Interviewer: The surface this antibody Fv covers is a patch of helices, connecting loops and the C-terminal tail on an RNA polymerase alpha subunit C-terminal domain-containing protein from Sphingobacterium.

The target sequence is: MKEFEIDIYLEGVKTRINLRKMDYTSLRNLSLKLQRLLGDNRYIHELVLESDLFYFRQELSGKTVSALHKNGIITVADLMACSYGDLAAIGGLGNKSLSEISGFVKELGKWPIEF

The starting antibody is: VH: QVHLVQSGSELKKPGASVKVSCKASGYTSYIRFYKWVRQAPGQGLEWMGWINTKTGEPAYAQGFTGRFVFSLDTSVDTAFLEISSLKTEDTGIYYCATNALERSSDPYYPYTTRPVWGRGTLVTVSS VL: QSVLTQPPSASGTPGQSVNISCSGSSSNIGSNYVYWYQQLPGTAPKLLIYRNDERPSGVPDRFSGSKSDTSASLAISGLRSEDEADYYCATHDSGTGTVLFGGGTKLTVL

Predicted structure:
Amino acid sequence: MKEFEIDIYLEGVKTRINLRKMDYTSLRNLSLKLQRLLGDNRYIHELVLESDLFYFRQELSGKTVSALHKNGIITVADLMACSYGDLAAIGGLGNKSLSEISGFVKELGKWPIEF
Amino acid sequence: QVHLVQSGSELKKPGASVKVSCKASGYTSYIRFYKWVRQAPGQGLEWMGWINTKTGEPAYAQGFTGRFVFSLDTSVDTAFLEISSLKTEDTGIYYCATNALERSSDPYYPYTTRPVWGRGTLVTVSS
Amino acid sequence: QSVLTQPPSASGTPGQSVNISCSGSSSNIGSNYVYWYQQLPGTAPKLLIYRNDERPSGVPDRFSGSKSDTSASLAISGLRSEDEADYYCATHDSGTGTVLFGGGTKLTVL
């Protein structure tokens, strides 16, 4: 009887959750939030796109985010609307920063646009 | 789909000014930058620079920091290129371009970026 | 000023293959991604190749790119009459901080 048991690793700590032991309101809210998060719910992607690049400092170094901010590139959407040529022309972005940005944007969507 | 519609051809004399428009239509909410590219007759493409739609701040490539002014009218989704004190060597086709961030049907990549170019505006400067 | 050098013209017959070269320096092609544009007569440029060798959705696989040292190449296999166009390479130049385009190659399909 393990069909509704799930192991979740958060910050290296394993937590086992039995979904059948959750109350109905909690299950319903979790289901709705997961539907929004996991792919057919474009709502989650829109929240990410309007997020400040500061919130992605695990993926983009502080130097990279600071240089983007100084050039008016504040949100994920701003960054995804830039070409490689736009970014390469910006002061304070060396090849390391451009590589960080390329990897980050590729994981969020198809960023093939070069000009 | 996003489209860029540029103003018509211009015939000017040296010393005059010209203002080229680039109107975006379609789903424009994610247009972040307008770029400008010049193509002289029989020559290649020259990147002139861009303007940020959120800050209104232009950036110009070297060689375009003088007589060339980028501007916006966000109320009608239109970018402008103004060239003052026109010279005969300013003759060419002027393109505007952007990267359209658009919804995709792909469940793994629900947004994609697509390049969009205007058809170009011919500016002819002659005596 | 820095420049990317392309042959001014190239030609081939339908079904043939052709390569278009793009020569630069360590500050541009040697350090940065290369992209290729196609410009059909009377139209705006269209992106064919980005990040040296990747194709956007909708570009046929008979178009391919490569890069070695300070040079790049666009290969077109299975030539068709609709491939008759001007072809431009482009890259960032780290020395000048600008985007460079090559001078363009006019491809004729005979």
């Amino acid at each position: 009887m393990k069909e509704f048991e799930i192991d979740i690793y958060l910050e290296g700590v394993k937590t086992r959750i039995n979904l059948r032991k959750m109350d109905y309101t909690s299950l319903r809210n979790l289901s709705l939030k997961l539907q929004r998060l996991l792919g057919d719910n474009r709502y989650i992607h829109e929240l990410v796109l309007e997020s400040d690049l500061f919130y992605f400092r695990q993926e983009l170094s502080g130097k990279t985010v600071s240089a983007l901010h100084k050039n008016g590139i504040i949100t994920v959407a701003d960054l995804m609307a830039c070409s490689y040529g736009d970014l390469a022309a910006i002061g304070g972005l060396g090849n390391k920063s451009l590589s960080e940005i390329s990897g980050f944007v590729k994981e969020l969507g198809k960023w093939p646009i070069e000009f | 789909q996003v489209h860029l519609v540029q103003s018509g051809s211009e015939l000017k004399k040296p010393g005059a000014s010209v203002k080229v428009s680039c109107k975006a239509s379609g789903y424009t909410s994610y247009i972040r930058f307008y770029k400008w590219v010049r193509q002289a007759p029989g020559q290649g493409l020259e990147w002139m620079g861009w303007i940020n739609t959120k800050t209104g701040e232009p950036a110009y490539a070297q060689g375009f920091t003088g007589r060339f002014v980028f501007s916006l009218d966000t109320s009608v989704d239109t970018a402008f290129l103004e060239i003052s004190s026109l010279k005969t060597e300013d003759t060419g086709i002027y393109y505007c371009a952007t990267n359209a961030l658009e919804r995709s049907s792909d469940p793994y990549y629900p947004y994609t970026t697509r390049p969009v170019w205007g058809r170009g505006t011919l500016v002819t400067v002659s005596s | 000023q820095s420049v990317l050098t392309q042959p001014p013209s190239a030609s081939g017959t339908p079904g043939q293959s052709v390569n278009i070269s793009c020569s630069g320096s360590s500050s541009n092609i040697g350090s940065n991604y290369v992209y290729w544009y196609q410009q059909l007569p009377g139209t705006a440029p269209k992106l064919l190749i980005y990040r040296n060798d990747e194709r956007p959705s909708g570009v046929p696989d008979r178009f391919s790119g490569s890069k070695s040292d300070t040079s790049a190449s666009l290969a077109i296999s299975g030539l068709r009459s609709e491939d008759e166009a001007d072809y431009y390479c482009a890259t960032h130049d780290s020395g000048t901080g600008t985007v460079l385009f090559g001078g363009g190659t006019k491809l004729t399909v005979l």

How should we read the comparisons?

Designer: Every structure and outcome comes from a model's predictions, with nothing measured at the bench. H: and L: mark the antibody's heavy and light chains, each numbered sequentially, and unprefixed residues belong to the target.

Interviewer: Take H:R32Q+H:P110Y+L:H92R. H:R32 forms a salt bridge with D78, H:P110 rests against R42 and H45, and L:H92 touches A88.

Designer: This variant ranks higher than the start and becomes the current lead. H:Q32 hydrogen-bonds to the N71 backbone and lies against I73 and C82, H:Y110 keeps the proline's partners, and L:R92 hydrogen-bonds to the A88 backbone and reaches A89. H:K54 takes over pairing with D78 and H:W50 meets I90, though hydrogen bonds to S83 and Y84 disappear. The new backbone bonds may help, but the edits share the credit.

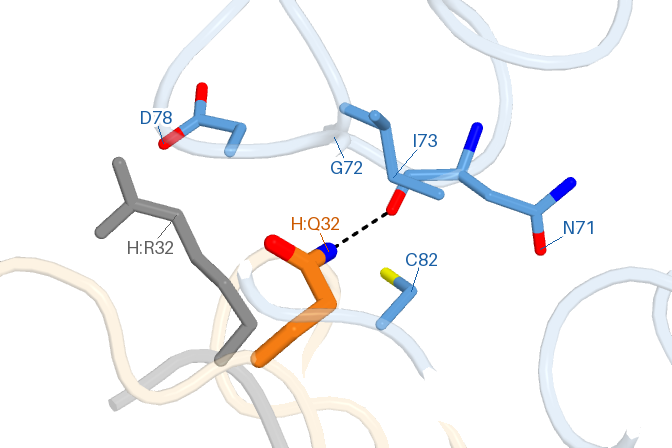
H:R32Q near N71, I73, D78 and C82, with the old binder laid onto the new pose, the old side chain gray, the new one orange and target residues blue. These views use one predicted model apiece and draw its polar contacts as dashes; some don't hold up in repeat predictions, and the text doesn't count them.

Interviewer: What about H:K35R+H:N99D+H:Y108R+L:S57A? H:K35 pairs with D86, H:N99 grazes A81, S83 and D86, H:Y108 brushes H45, and L:S57 has no lasting contact.

Designer: It underperforms badly in silico, and the model finds no reliable placement. Aspartate beside the acidic D86 could be repelled, though any of the edits might contribute.

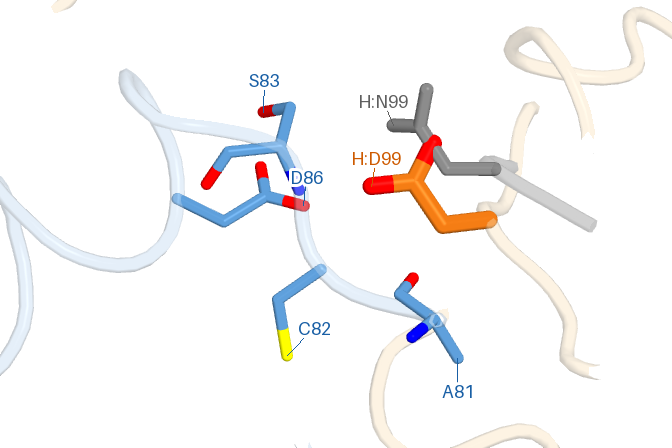
H:N99D near A81, S83 and D86, laid onto the earlier pose.

Interviewer: And H:Y109D+H:Y110P, in the third heavy-chain binding loop? H:Y109 skims K110, while H:Y110 lies against R42 and H45.

Designer: It ranks about level, so the current lead stays. H:D109 still only skims K110, and H:P110 keeps H45. Either neither ring is essential here, or the edits offset each other.

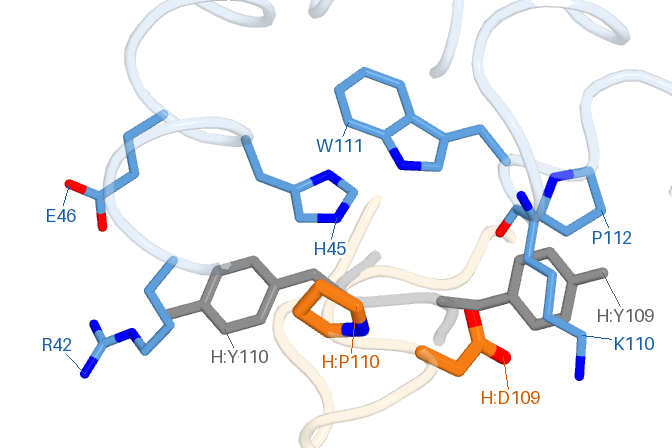
H:Y110P and H:Y109D near R42, H45 and K110.

Interviewer: Consider H:F33Y+H:T113I+L:Y35L+L:R92W. H:F33 nestles against C82, D86 and I90, and L:Y35 touches F115. H:T113 hydrogen-bonds to the M80 backbone, as L:R92 does to that of A88.

Designer: The combination is computed to be strongly unfavorable, with no trustworthy pose. Isoleucine and tryptophan probably cannot reproduce those backbone bonds, but with so many contact residues altered, the cause stays open.

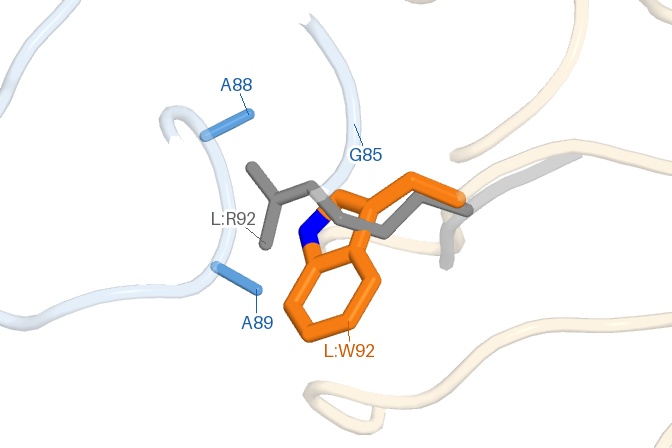
L:R92W near G85, A88 and A89, laid onto the earlier pose.

Interviewer: How does H:N99D+H:L101P+H:Y108E+H:Y109F fare? H:L101 sits on A77 and M80, while the others lightly touch the D86 area, H45 and K110, respectively.

Designer: It is far inferior by the score, and its docking is uncertain. Proline may bend the loop while removing leucine's hydrophobic contact, and aspartate again lands near D86.

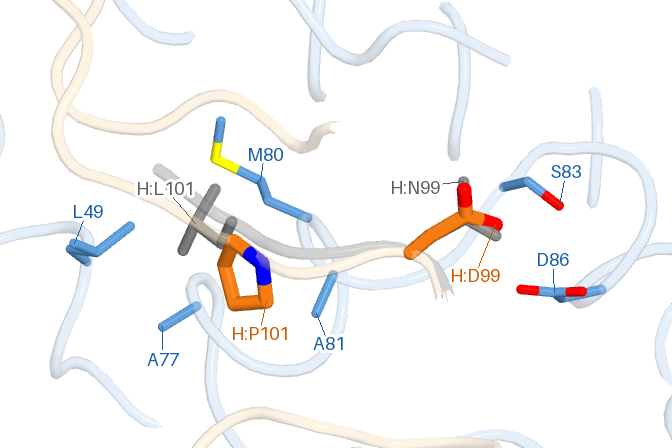
H:N99D and H:L101P near A77, M80 and D86, laid onto the earlier pose.

Interviewer: Now H:F33V+H:Y109S+H:Y111I+H:R114S. H:F33 covers C82, D86 and I90, H:Y111 leans on L49, H:Y109 grazes K110, and H:R114 has no regular partner.

Designer: This ranks much lower, without a dependable pose. Shrinking the aromatic side chains plausibly leaves hydrophobic surface around I90 and L49 uncovered.

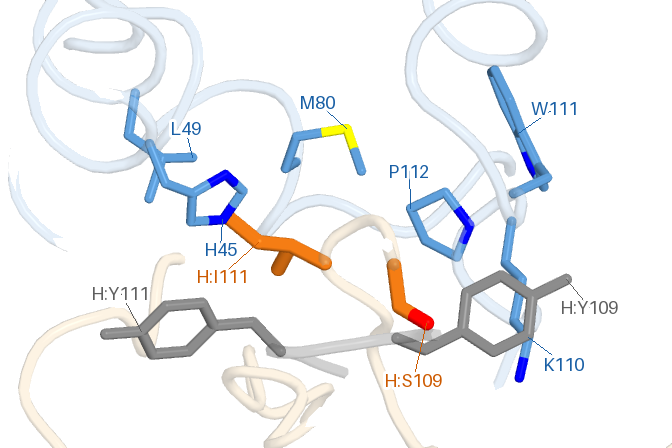
H:Y111I and H:Y109S near H45, L49, M80 and K110.

Interviewer: What happens with H:N52R+H:T55F+L:S57K+L:R92N? H:N52 hydrogen-bonds to the N71 backbone and H:T55 touches that same residue. L:R92 holds the A88 backbone, and L:S57 makes no stable contact.

Designer: The variant underperforms heavily in silico, leaving its placement unresolved. Bulky replacements may crowd N71, and asparagine may be too short to reach A88.

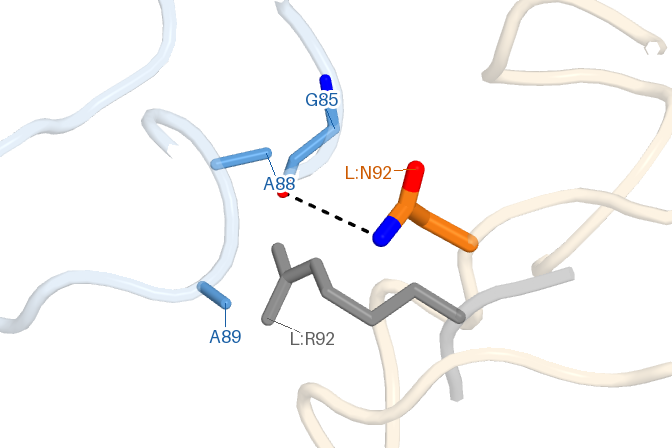
L:R92N near G85, A88 and A89.

Interviewer: Take H:Q32K+H:Y109E. The glutamine contacts N71, I73 and C82, and the tyrosine just reaches K110.

Designer: By the score, it is markedly inferior. H:K32 gives up the N71 backbone bond and pairs with D78, while H:E109 brushes Y43 and I44. L:Y35 gains a hydrogen bond to E114, but H:K54 loses D78, H:W50 loses D86 and H:Y110 loses H45. The lysines may compete for D78, so the new salt bridge merely replaces an existing one.

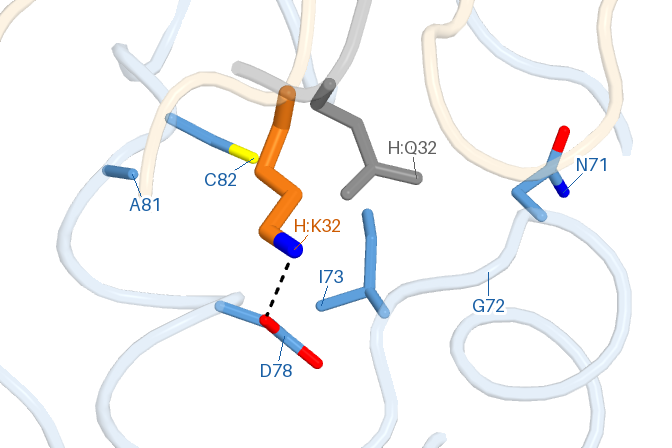
H:Q32K near N71, I73, D78 and C82.

Interviewer: And H:F33Y+H:N52S+H:N99T? These positions supply the ring against C82, D86 and I90, a bond to the N71 backbone, and a light touch near S83.

Designer: That ranks far lower, and no pose is convincing. Tyrosine's hydroxyl might fit poorly where phenylalanine sits, and serine might fall short of N71, but neither is tested alone.

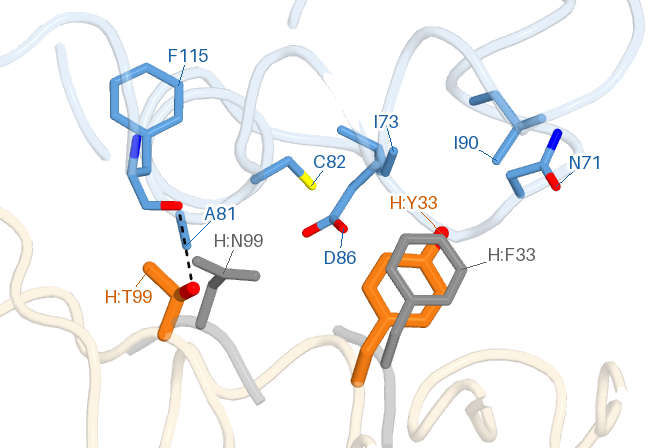
H:F33Y and H:N99T near I73, C82, D86 and I90.

Interviewer: What of L:R51K+L:R92G? L:R51 has no consistent contact, whereas L:R92 bonds to the A88 backbone and lies along A88 and A89.

Designer: The pair is computed to be unfavorable. Neither new residue keeps hold of the target. Losing the arginine at L:92 is the likelier cause, since the other edit conserves charge at a position without a partner.

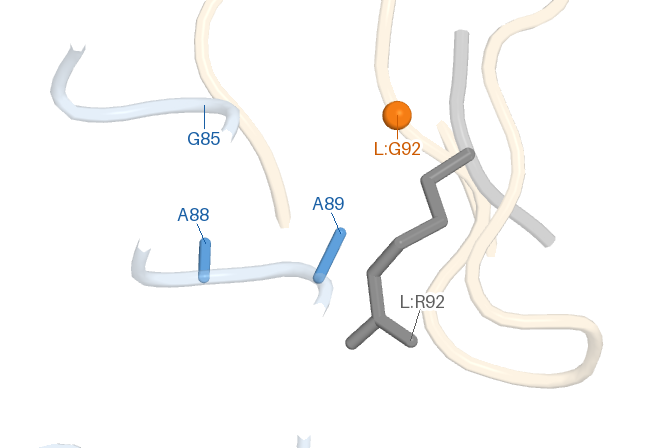
L:R92G near G85, A88 and A89.

Interviewer: Consider H:T55N+H:Y109D+H:Y110P+L:R92H. The old residues touch N71, K110 faintly, R42 and H45, and A88 and A89, in that order.

Designer: It ranks lower. H:N55 only grazes K70 and N71, H:D109 brushes K110 and W111, and H:P110 retains its neighbors. L:H92 still touches both alanines but lacks the backbone bond. Because H:Y109D+H:Y110P is neutral by itself, suspicion falls on the other edits.

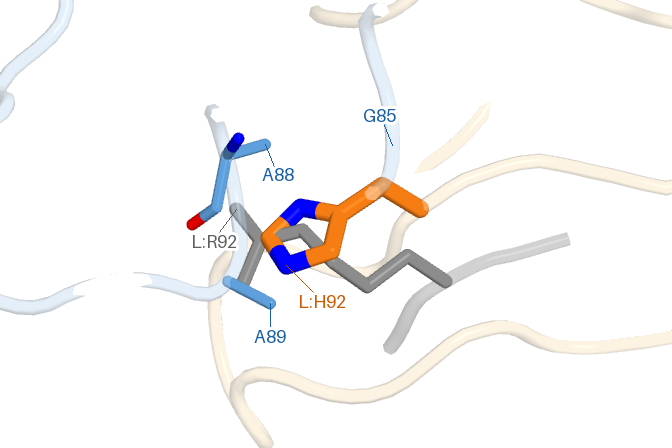
L:R92H near G85, A88 and A89.

Interviewer: How about H:F33K+H:Y109P+H:T113R+L:R51E? H:F33 lies on C82, D86 and I90, H:T113 bonds to the M80 backbone, H:Y109 skims K110, and L:R51 has no fixed partner.

Designer: It is computed to be very unfavorable, with no credible docking. Lysine puts charge on a partly hydrophobic patch, and arginine may be too large for the threonine's place.

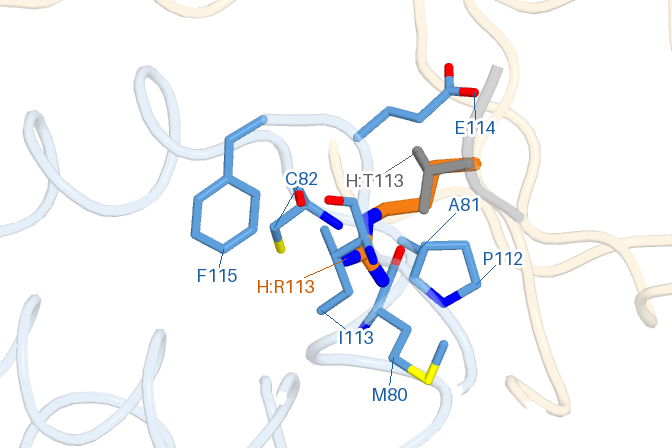
H:T113R near M80, P112 and F115, laid onto the earlier pose.

Interviewer: Then H:R103W+L:Y50I? H:R103 forms a salt bridge with E46, and the framework residue L:Y50 makes no persistent contact.

Designer: This one underperforms in silico. H:W103 merely brushes R42, and L:I50 stays out of contact. The lost charge pair is the simplest explanation, although a framework effect is possible.

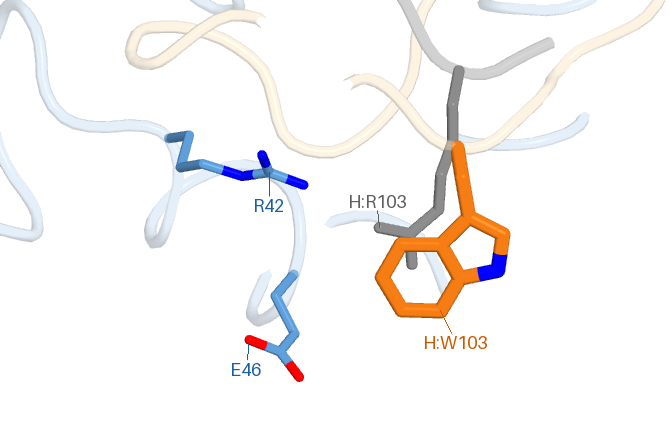
H:R103W near R42 and E46.

Interviewer: What about H:Q32R+L:R92Y? The old side chains hydrogen-bond to the backbones of N71 and A88, respectively.

Designer: The variant is inferior by the score. H:R32 pairs with D78 and touches A81, L:Y92 rests on A88 and A89, and H:K35 regains its bond to S83. Both backbone bonds vanish, which suggests they are worth more than their replacements.

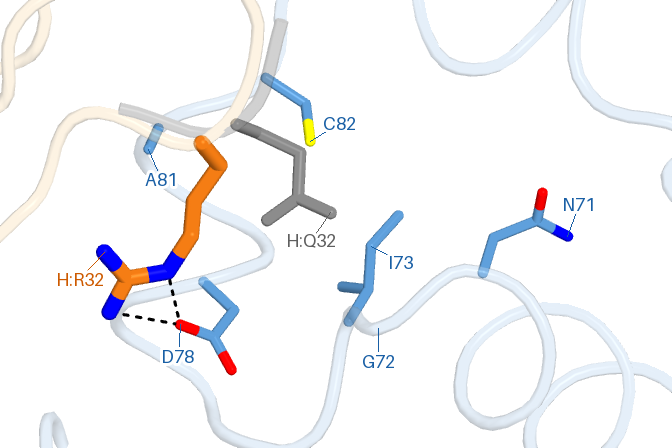
H:Q32R near N71, D78 and A81.

Interviewer: Take H:Y109D+L:T98V. H:Y109 has only its glancing contact with K110, and L:T98 has no stable one.

Designer: It outperforms the current lead in silico and takes its place, with both edits carried forward. The backbone of H:D109 hydrogen-bonds to H45, while L:V98 remains out of contact. H:R103 now sits close to the like-charged R42, which a nearby aspartate might offset. Still, H:Y109D brings no gain in the variants that include H:Y110P, so its effect may depend on context, or the valine may help indirectly.

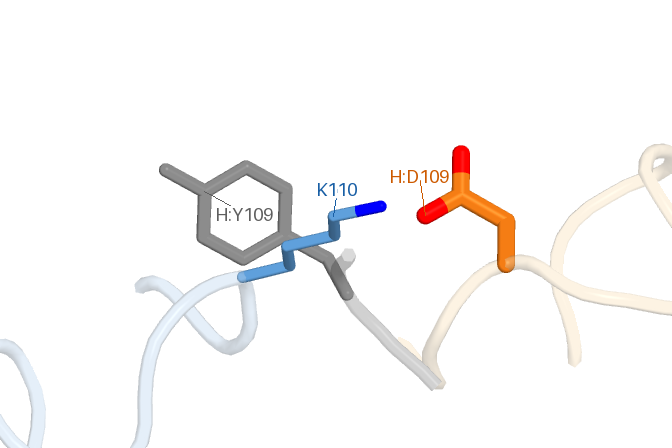
H:Y109D and K110, with the old binder laid onto the new pose.

Interviewer: And H:A100V+H:Y108R+H:P115F+L:Y35D? H:P115 and L:Y35 both touch the target's F115, while H:A100 and H:Y108 have no regular partners.

Designer: This ranks higher, and all its edits pass into the current lead. H:R108 grazes R42, and the other new residues make no lasting contact. H:F33 gains contact with C82, while H:T113 loses its bond to M80. The contacts do not explain the gain, which may come from a reshaped loop. It does suggest that H:Y108R alone is not behind the earlier drop with H:K35R+H:N99D+H:Y108R+L:S57A.

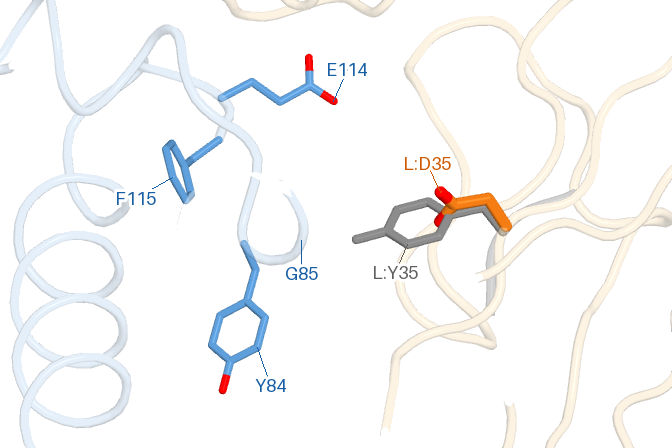
L:Y35D near Y84, E114 and F115.

Interviewer: What comes of H:K54L+H:T113Y? H:K54 touches G72 and pairs with D78, and H:T113 now rests against F115.

Designer: It ranks much lower, with no reliable pose. Leucine cannot form the salt bridge, and tyrosine may overfill the threonine's space. Since the current lead manages without the M80 bond, bulk may better explain why every variant altering H:T113 suffers.

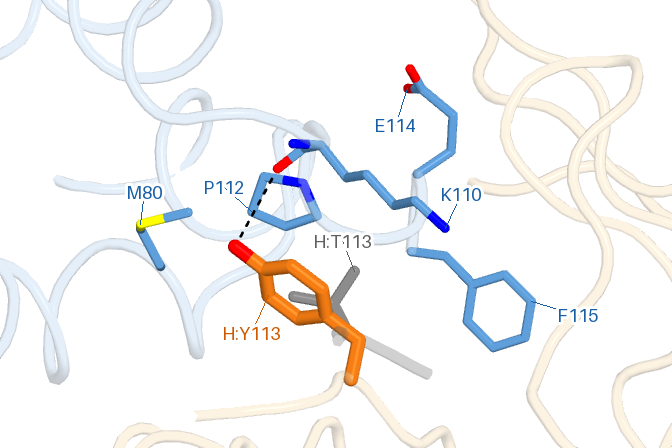
H:T113Y near M80, P112 and F115.

Interviewer: Which design comes out best overall?

Designer: The one carrying H:R32Q+H:A100V+H:Y108R+H:Y109D+H:P110Y+H:P115F+L:Y35D+L:H92R+L:T98V. It ranks far higher than the start, with a confidently predicted interface. In this model H:D109 forms a salt bridge with R42, and L:R92 forms one with D86 while its hydrogen bond goes to the G85 backbone.

Its sequence is: VH: QVHLVQSGSELKKPGASVKVSCKASGYTSYIQFYKWVRQAPGQGLEWMGWINTKTGEPAYAQGFTGRFVFSLDTSVDTAFLEISSLKTEDTGIYYCATNVLERSSDPRDYYTTRFVWGRGTLVTVSS VL: QSVLTQPPSASGTPGQSVNISCSGSSSNIGSNYVDWYQQLPGTAPKLLIYRNDERPSGVPDRFSGSKSDTSASLAISGLRSEDEADYYCATRDSGTGVVLFGGGTKLTVL

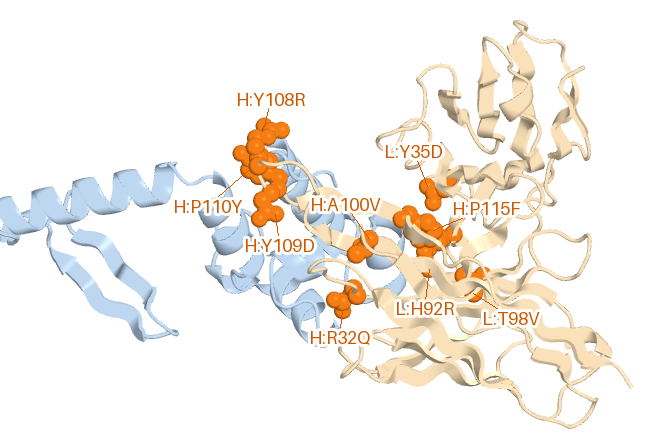
The whole final complex, with the target pale blue, the binder pale orange and side chains that differ from the start as orange spheres.

Interviewer: So what does this target want from a binder?

Designer: The predictions favor hydrophobic cover combined with well-placed polar groups. Phenylalanine at H:33 and tryptophan at H:50 cover the region around I90, leucine at H:101 lies on L49, A77, M80 and A81, and tyrosines at H:110, H:111 and L:33 meet H45, L49 and Y84. Glutamine at H:32 and asparagine at H:52 suit the N71 backbone, and a long arginine at L:92 reaches the backbone of the helix bearing D86. Charges pair up around these contacts: H:K35 with D86, H:K54 with D78, H:R103 with E46 and H:D109 with R42.

The predictions disfavor a positive side chain at H:32, an acid at H:99, extra bulk at H:113, and replacing H:F33 or L:R92. Each of these preferences is inferred from combined edits, and whether any of the designs really binds is unknown.